# A helical minibinder against a CSN8/PSMD8/EIF3K domain

The starting design is a 75-residue minibinder that rests its third and fourth helices on a largely helical face of its target, a CSN8/PSMD8/EIF3K domain-containing protein from Bilateria. All structures and binding effects described here are computed predictions, not experimental measurements.

Target sequence: MVINNNIEKLAEDLEKQELEAPNGIPLPQIYAQLLAIYLYQNDLCNAKYLWKRIPVNVKSSNPELGNIWTVGQHMWKRDFPAIYKALNAVTWSDSVAEIMKILHGKAPCL

Starting design: MSSLDRVPDFFEKLLKAKESKTEKVVKKARRFLKRNGFKSKSDANDAISFLRYKAKEYGVSASLVKELIKVLKSF

Predicted complex (target, then binder):
Amino acid sequence: MVINNNIEKLAEDLEKQELEAPNGIPLPQIYAQLLAIYLYQNDLCNAKYLWKRIPVNVKSSNPELGNIWTVGQHMWKRDFPAIYKALNAVTWSDSVAEIMKILHGKAPCL
Amino acid sequence: MSSLDRVPDFFEKLLKAKESKTEKVVKKARRFLKRNGFKSKSDANDAISFLRYKAKEYGVSASLVKELIKVLKSF
Repeated sequence: MVINNNIEKLAEDLEKQELEAPNGIPLPQIYAQLLAIYLYQNDLCNAKYLWKRIPVNVKSSNPELGNIWTVGQHMWKRDFPAIYKALNAVTWSDSVAEIMKILHGKAPCL
Repeated sequence: MSSLDRVPDFFEKLLKAKESKTEKVVKKARRFLKRNGFKSKSDANDAISFLRYKAKEYGVSASLVKELIKVLKSF
């Protein structure tokens, strides 16, 4: 995935894909990308409600979602050492790698 | 972030009512927001986030959710 400089437009496109998805359940990479974008934006309310609406079976089948959420939990706590550790502990999939990289670069400013 | 204001409570009740006529739901939402409004776009964004979550929980149609999001963004 190529991220241009308009992350808000990407989020809007992903939100549309989730809403219009069959049975309201998009491909798991939609959830992963959107969750990562919300963390990058420091929009923890959106990240929390997204996490709460992902079905349990999707979470269990896609462990990367939990790995992204762990970063988000550390952000809620403002535990900066833990944020960096969690970001570095995982080799991120292609779908979120670029987003997680720019999040890593932004973390000092959080 | 104001997740505890009256707007989330109103929209949760609105979704639970399962009104089949979208125009009625939108009209109620507009009237409520004219009276109560938002102090900032951040509050509107938080309400939209809550709406997306609760709409999925209650199995509300995508078309109704789209219309309600449009209403929330217009205030």

At one end of the interface, binder Asn45, Asp46 and Ser49 meet target Asp43, Cys45 and Asn46. Farther along helix 3, binder Phe50 and Tyr53 lie against target Tyr49, while binder Arg52 and Lys56 pair with target Glu15 and Glu18. Helix 4 sets Ala62 and Val65 against target Leu19 and extends Lys66 to target Glu20. Each variant is compared with the reference, the best design so far, which is initially the starting design.

## The contact face of helix 3

Grafting Met1 to Tyr, Asn45 to Asp and Lys56 to Leu onto the reference greatly loosens its predicted grip. Binder Lys56 ordinarily forms a salt bridge with target Glu18 and hydrogen bonds with target Tyr31 and the Gly24 backbone. Leucine can do none of this, and Asp45 would bring a negative charge toward target Asp43. Either could explain why the variant has no reliable placement on the target.

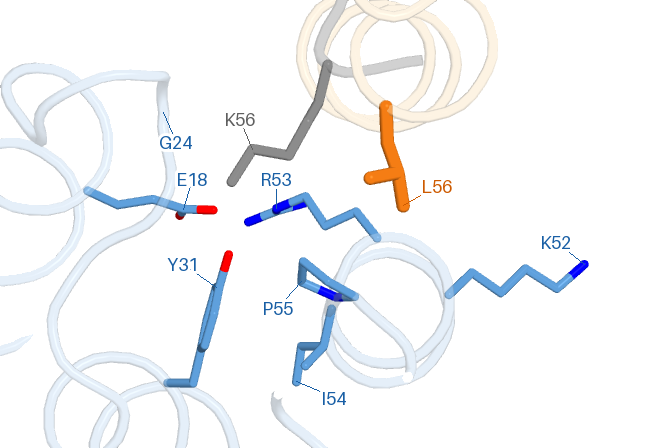
Lys56 to Leu near target Glu18, Gly24 and Tyr31, with the old side chain gray, the new one orange and target residues blue. In every panel, a dashed line is a polar contact in that particular model; the text counts only contacts that most of the models share.

Applied to the reference, Phe50 to Ile, Tyr53 to Leu and Val65 to Arg are predicted to disfavor binding strongly. The mutations remove both rings that meet target Tyr49 and put a long, charged side chain where valine touches target Leu19. Poorer packing is a plausible cause, though the variant's own contacts are uncertain.

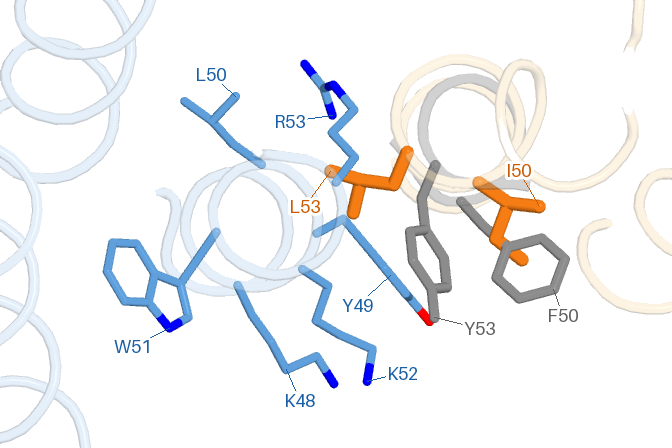
Tyr53 to Leu and Phe50 to Ile, overlaid on the reference pose, near target Tyr49, Lys52 and Arg53.

For this binder, Ser49 to Ile alone severely hinders modelled binding. The serine hydrogen-bonds to target Asn46 and fits against both that residue and target Tyr49. Isoleucine leaves no dependable bound arrangement, suggesting that its branched bulk does not fit where the two proteins approach closely.

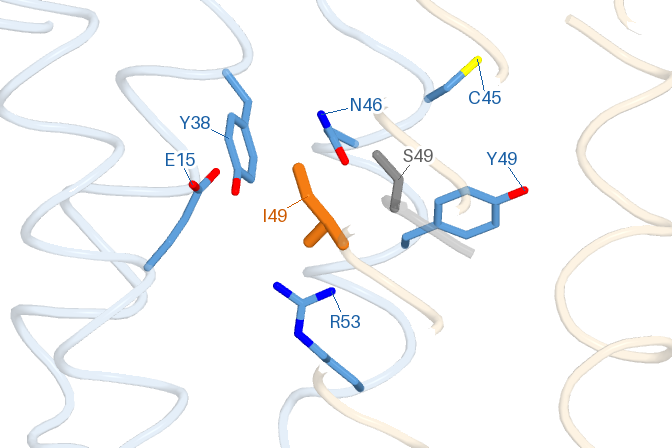
Ser49 to Ile beside target Asn46 and Tyr49.

Introducing Phe50 to Tyr, Arg52 to Met and Lys56 to Gln weakens the computed grip sharply. Neutral residues at binder positions 52 and 56 cannot keep the salt bridges to target Glu15 and Glu18. That loss may be why no clear complex emerges, although the added hydroxyl at position 50 could contribute.

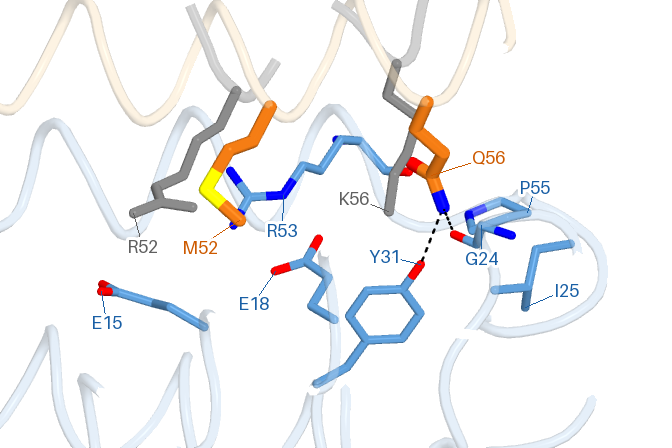
Lys56 to Gln and Arg52 to Met near target Glu15, Glu18 and Tyr31.

On the same reference, Asn45 to Gln, Phe50 to Leu and Lys56 to Arg heavily disfavor predicted binding. Each mutation keeps its broad chemical class, yet the binder's position becomes uncertain. Shape may matter here: arginine's wide, flat guanidinium group need not suit the site that target Glu18, Gly24 and Tyr31 offer to lysine's compact amino group.

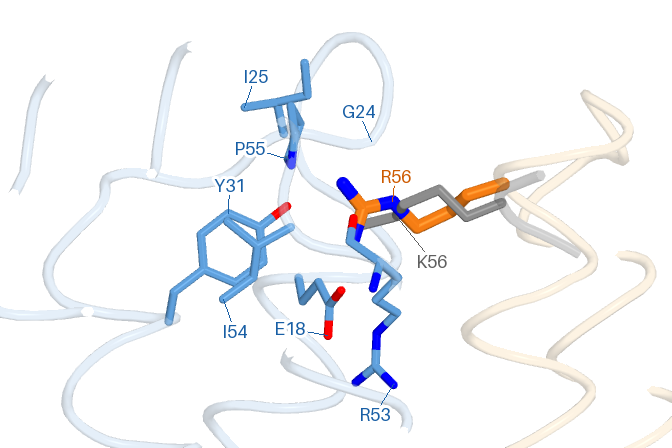
Lys56 to Arg, overlaid on the reference pose, near target Glu18, Gly24 and Tyr31.

## Helices 1 and 4 alongside helix 3

Pro8 to Lys is expected to hinder binding, though less severely than the preceding variants. The proline, in binder helix 1, has no lasting contact with the target, and the variant cannot be placed reliably, so contacts do not explain the loss. The starting design remains the reference.

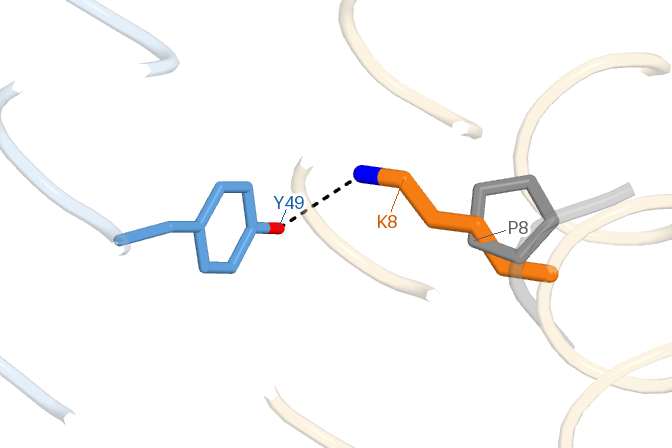
Pro8 to Lys near target Tyr49.

Grafting Val7 to Ile, Ser49 to Gly and Ala62 to Val onto the reference improves its predicted grip. Binder Gly49 hydrogen-bonds to target Asn46 through its backbone, and the backbone of binder Asn45 gains a bond to the same residue. Binder Val62 offers target Leu19 more nonpolar surface than alanine does, while position 7 stays out of steady contact. Glycine may let helix 3 settle closer, consistent with the isoleucine result at position 49, but no mutation can be credited separately. All three enter the reference.

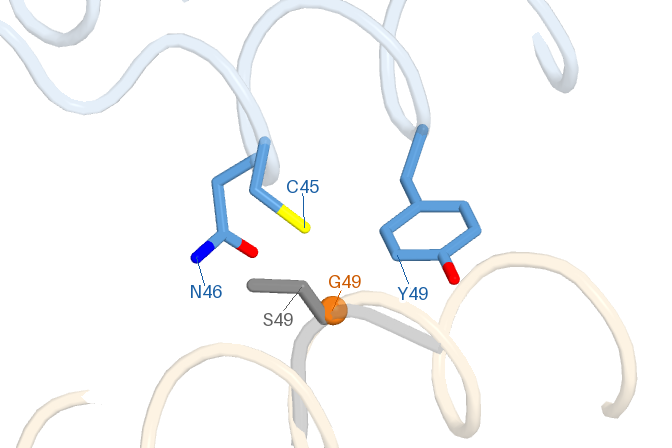
Ser49 to Gly beside target Cys45, Asn46 and Tyr49.

Applied to this new reference, Phe50 to Tyr, Arg52 to Glu and Lys66 to Glu strongly disfavor computed binding. Binder Arg52 and Lys66 pair with target Glu15 and Glu20, so reversing their charges probably turns attraction into repulsion. No trustworthy pose remains to show how the new tyrosine sits.

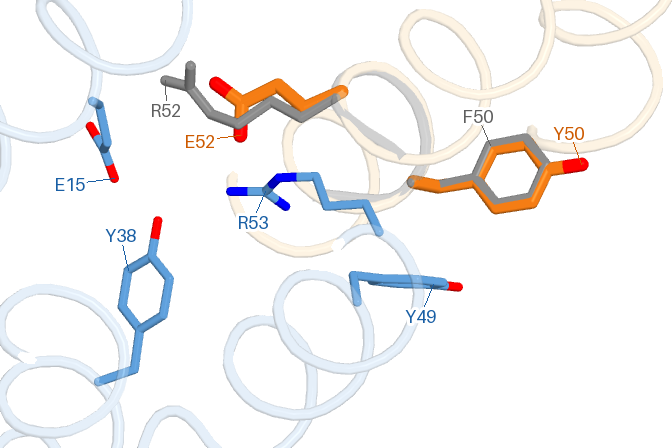
Arg52 to Glu and Phe50 to Tyr, overlaid on the reference pose, near target Glu15, Tyr49 and Arg53.

For this binder, Val65 to Thr helps predicted binding and is carried forward. Threonine has nearly the shape of valine and rests on target Leu19 just as valine does. Its hydroxyl may suit a partly exposed position, but no new contact accounts for the gain.

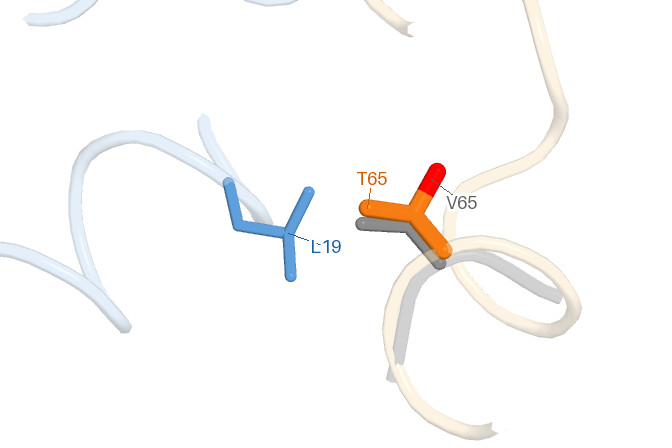
Val65 to Thr against target Leu19.

Adding Glu67 to Leu leaves the modelled grip essentially unchanged. Neither side chain at this helix 4 position engages the target steadily, which probably explains why losing a charge matters so little. The reference keeps glutamate.

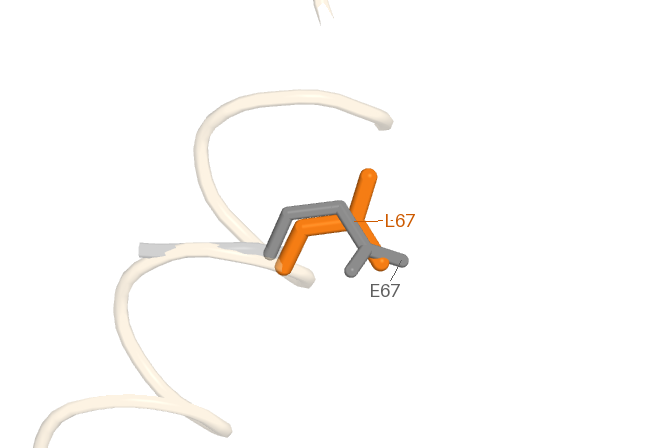
Glu67 to Leu, with no target residue near enough to be drawn.

## Across the site, from target Asp43 to Leu19

Applied to the reference, Asp46 to Asn, Val62 to Thr and Thr65 to Ile are predicted to disfavor binding by a wide margin. The complex nevertheless remains defined. Binder Asn46 still touches target Cys45 and no longer holds a like charge near target Asp43. Binder Thr62 and Ile65 both meet target Leu19, with Thr62 adding a hydrogen bond to its backbone, and binder Lys56 gains packing against target Gly24. These contacts do not explain the loss, although giving up the favorable Thr65 may be part of it.

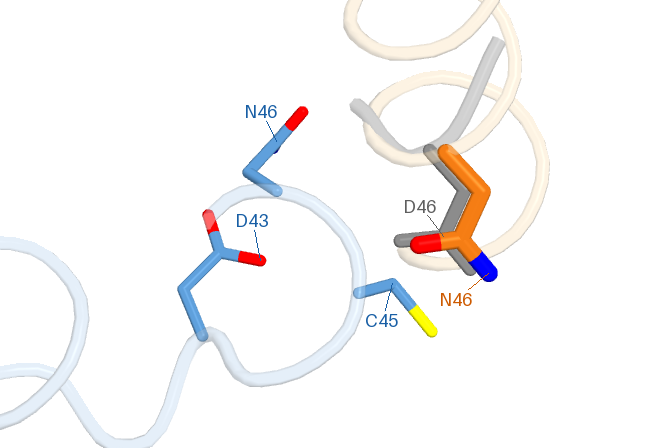
Asp46 to Asn beside target Asp43, Cys45 and Asn46.

For this binder, Asp46 to Glu, Arg52 to Gln and Tyr53 to Phe greatly hinder expected binding. The variant keeps an acid at the position facing target Asp43, forfeits the charge that pairs with target Glu15, and strips the hydroxyl from the ring lying along target Tyr49, Lys52 and Arg53. Its placement is unresolved, and the effects cannot be separated.

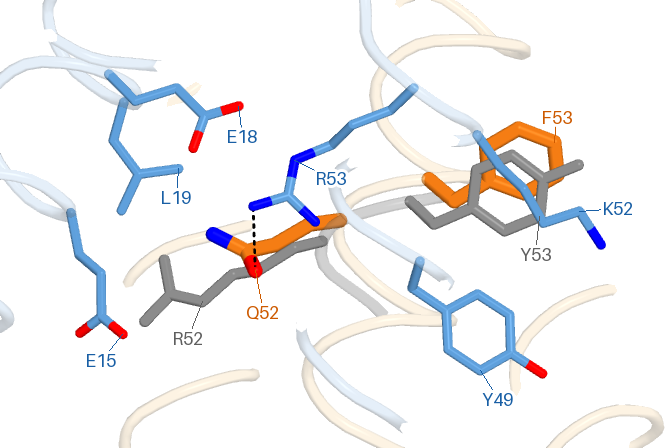
Tyr53 to Phe and Arg52 to Gln near target Glu15, Tyr49, Lys52 and Arg53.

Grafting Gly49 to Arg, Lys56 to Tyr and Val62 to Leu onto the reference drastically loosens its computed grip. Arginine probably crowds the close backbone approach to target Asn46, and tyrosine cannot replace the salt bridge to target Glu18. Without a credible complex, the fit of leucine against target Leu19 is unknown.

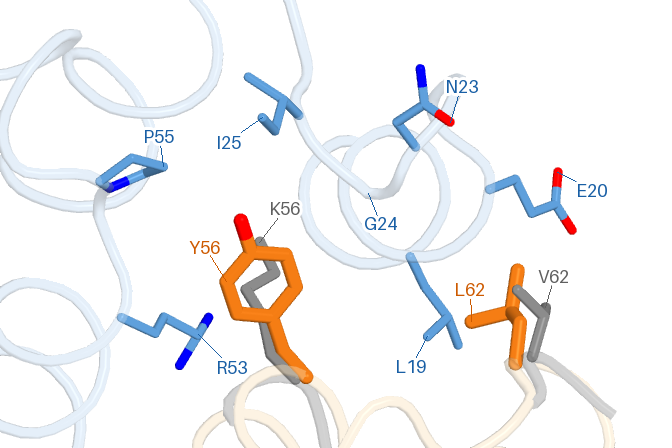
Lys56 to Tyr and Val62 to Leu, overlaid on the reference pose, near target Leu19, Glu20 and Gly24.

Together, Phe50 to Trp, Arg52 to Met and Lys56 to Arg strongly disfavor modelled binding. Methionine could imitate the packing of binder Arg52 but not its ionic bond with target Glu15, and the other mutations enlarge the side chains facing target Tyr49 and Glu18. Lost attraction and poor fit could both underlie the ill-defined pose.

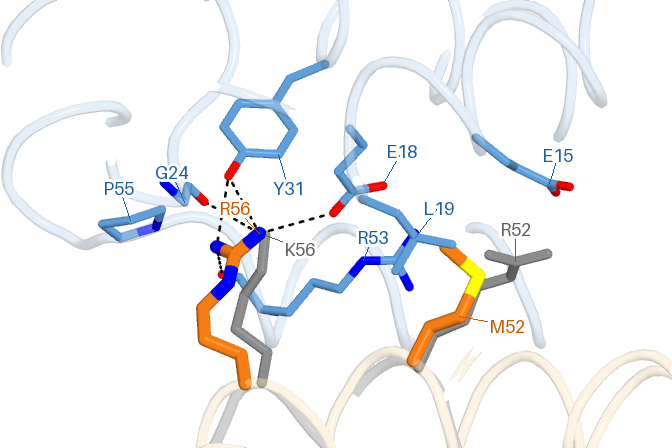
Lys56 to Arg and Arg52 to Met near target Glu15, Glu18 and Tyr31.

Asp46 to Met, Arg52 to Glu and Lys56 to Phe are predicted to hinder binding severely. Methionine removes the like charge beside target Asp43, but glutamate would confront target Glu15, and phenylalanine has no polar group for target Glu18, Gly24 or Tyr31. Any relief is apparently outweighed, and the binder finds no convincing position. The reference stays as it is.

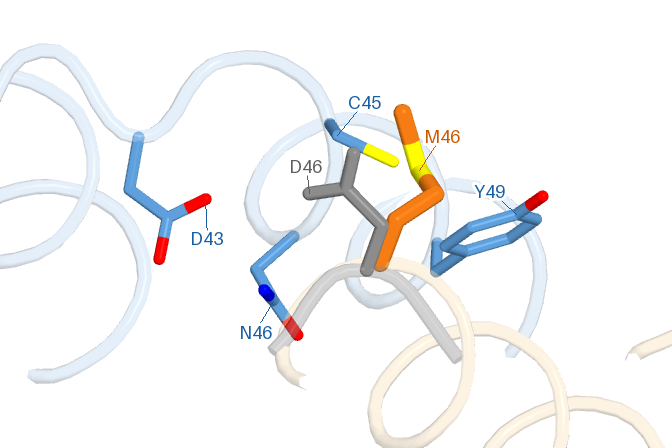
Asp46 to Met, overlaid on the reference pose, near target Asp43 and Cys45.

## The rim and center of the interface

Grafting Pro8 to Lys, Asp46 to Asn and Lys66 to Arg onto the reference improves its predicted grip, and all three are kept. Binder Lys8 hydrogen-bonds to target Tyr49, bringing helix 1 into the interface. Binder Asn46 stays against target Cys45 without a charge to repel target Asp43, although binder Asn45 loses its hydrogen bond to that aspartate. Binder Arg66 preserves the salt bridge to target Glu20 but not lysine's packing against target Leu19 and Glu20.

Lys8 alone is unfavorable in the starting design, and Asp46 to Asn also appears in a much poorer variant. Their value may therefore depend on the surrounding sequence, and the gain belongs to the combination.

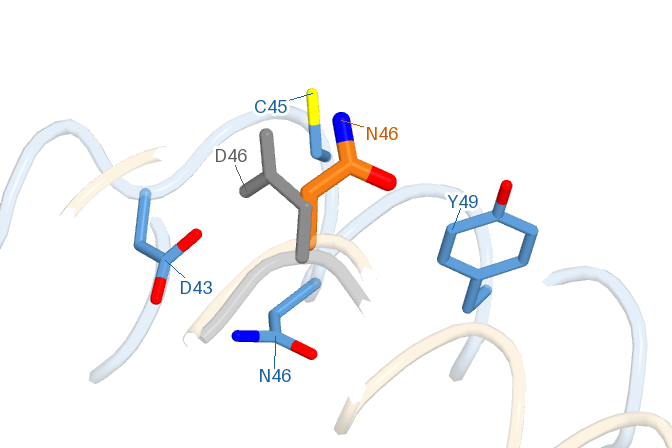
Asp46 to Asn near target Asp43, Cys45, Asn46 and Tyr49.

Applied to the updated reference, Asn45 to Ile, Arg52 to Ile and Tyr53 to Leu sharply disfavor computed binding. Aliphatic side chains replace both the partner of target Glu15 and the ring spanning target Tyr49, Lys52 and Arg53. The pose becomes doubtful, suggesting that nonpolar bulk is a poor substitute on this charged surface.

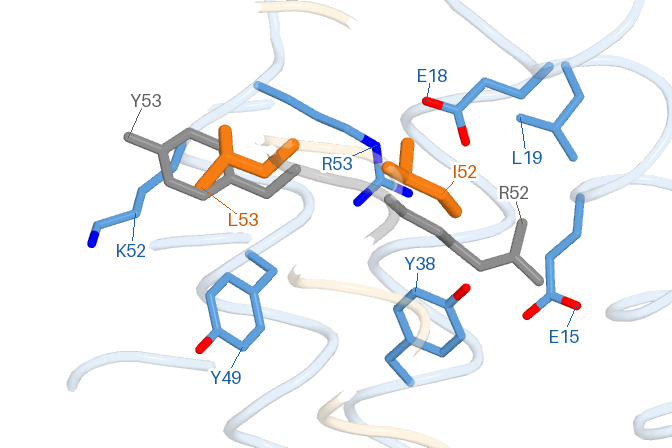
Arg52 to Ile and Tyr53 to Leu near target Glu15, Tyr49, Lys52 and Arg53.

For this binder, Asp5 to Glu is predicted to be roughly binding-neutral and is not retained. The mutation preserves the charge at a helix 1 position where neither residue makes a persistent target contact.

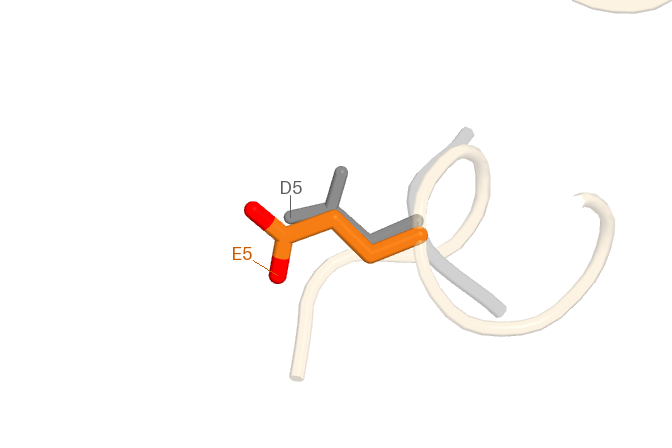
Asp5 to Glu, with no target residue close enough to be shown.

## The interface as a whole

The best design carries Val7 to Ile, Pro8 to Lys, Asp46 to Asn, Ser49 to Gly, Ala62 to Val, Val65 to Thr and Lys66 to Arg. Its predicted binding is far better than that of the starting design, and its interface is modelled with confidence.

Final design: MSSLDRIKDFFEKLLKAKESKTEKVVKKARRFLKRNGFKSKSDANNAIGFLRYKAKEYGVSVSLTRELIKVLKSF

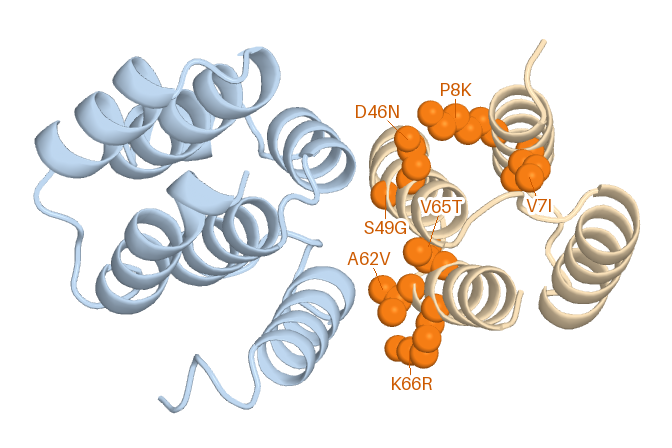
The final complex, with the target pale blue, the binder pale orange and the side chains that differ from the start as orange spheres.

The predictions favor a helix 3 that presents Arg52 to target Glu15, Lys56 to target Glu18, Gly24 and Tyr31, and the aromatic Phe50 and Tyr53 to target Tyr49. Every variant altering any of these four binder residues fares far worse, although none is mutated alone. Binder position 49 is best kept small, with glycine bonding to target Asn46 through its backbone.

Around this center, the predictions favor compact side chains against target Leu19, namely Val62 and Thr65, the latter being the only gain traced to a single mutation. They also favor a positive residue at binder position 66 for target Glu20 and, in combination with arginine there, a neutral amide at position 46 and a lysine at position 8 reaching target Tyr49. They argue against bulk at position 49, acidic or neutral residues in place of the basic ones facing the target's glutamates, and aliphatic replacements for the central rings.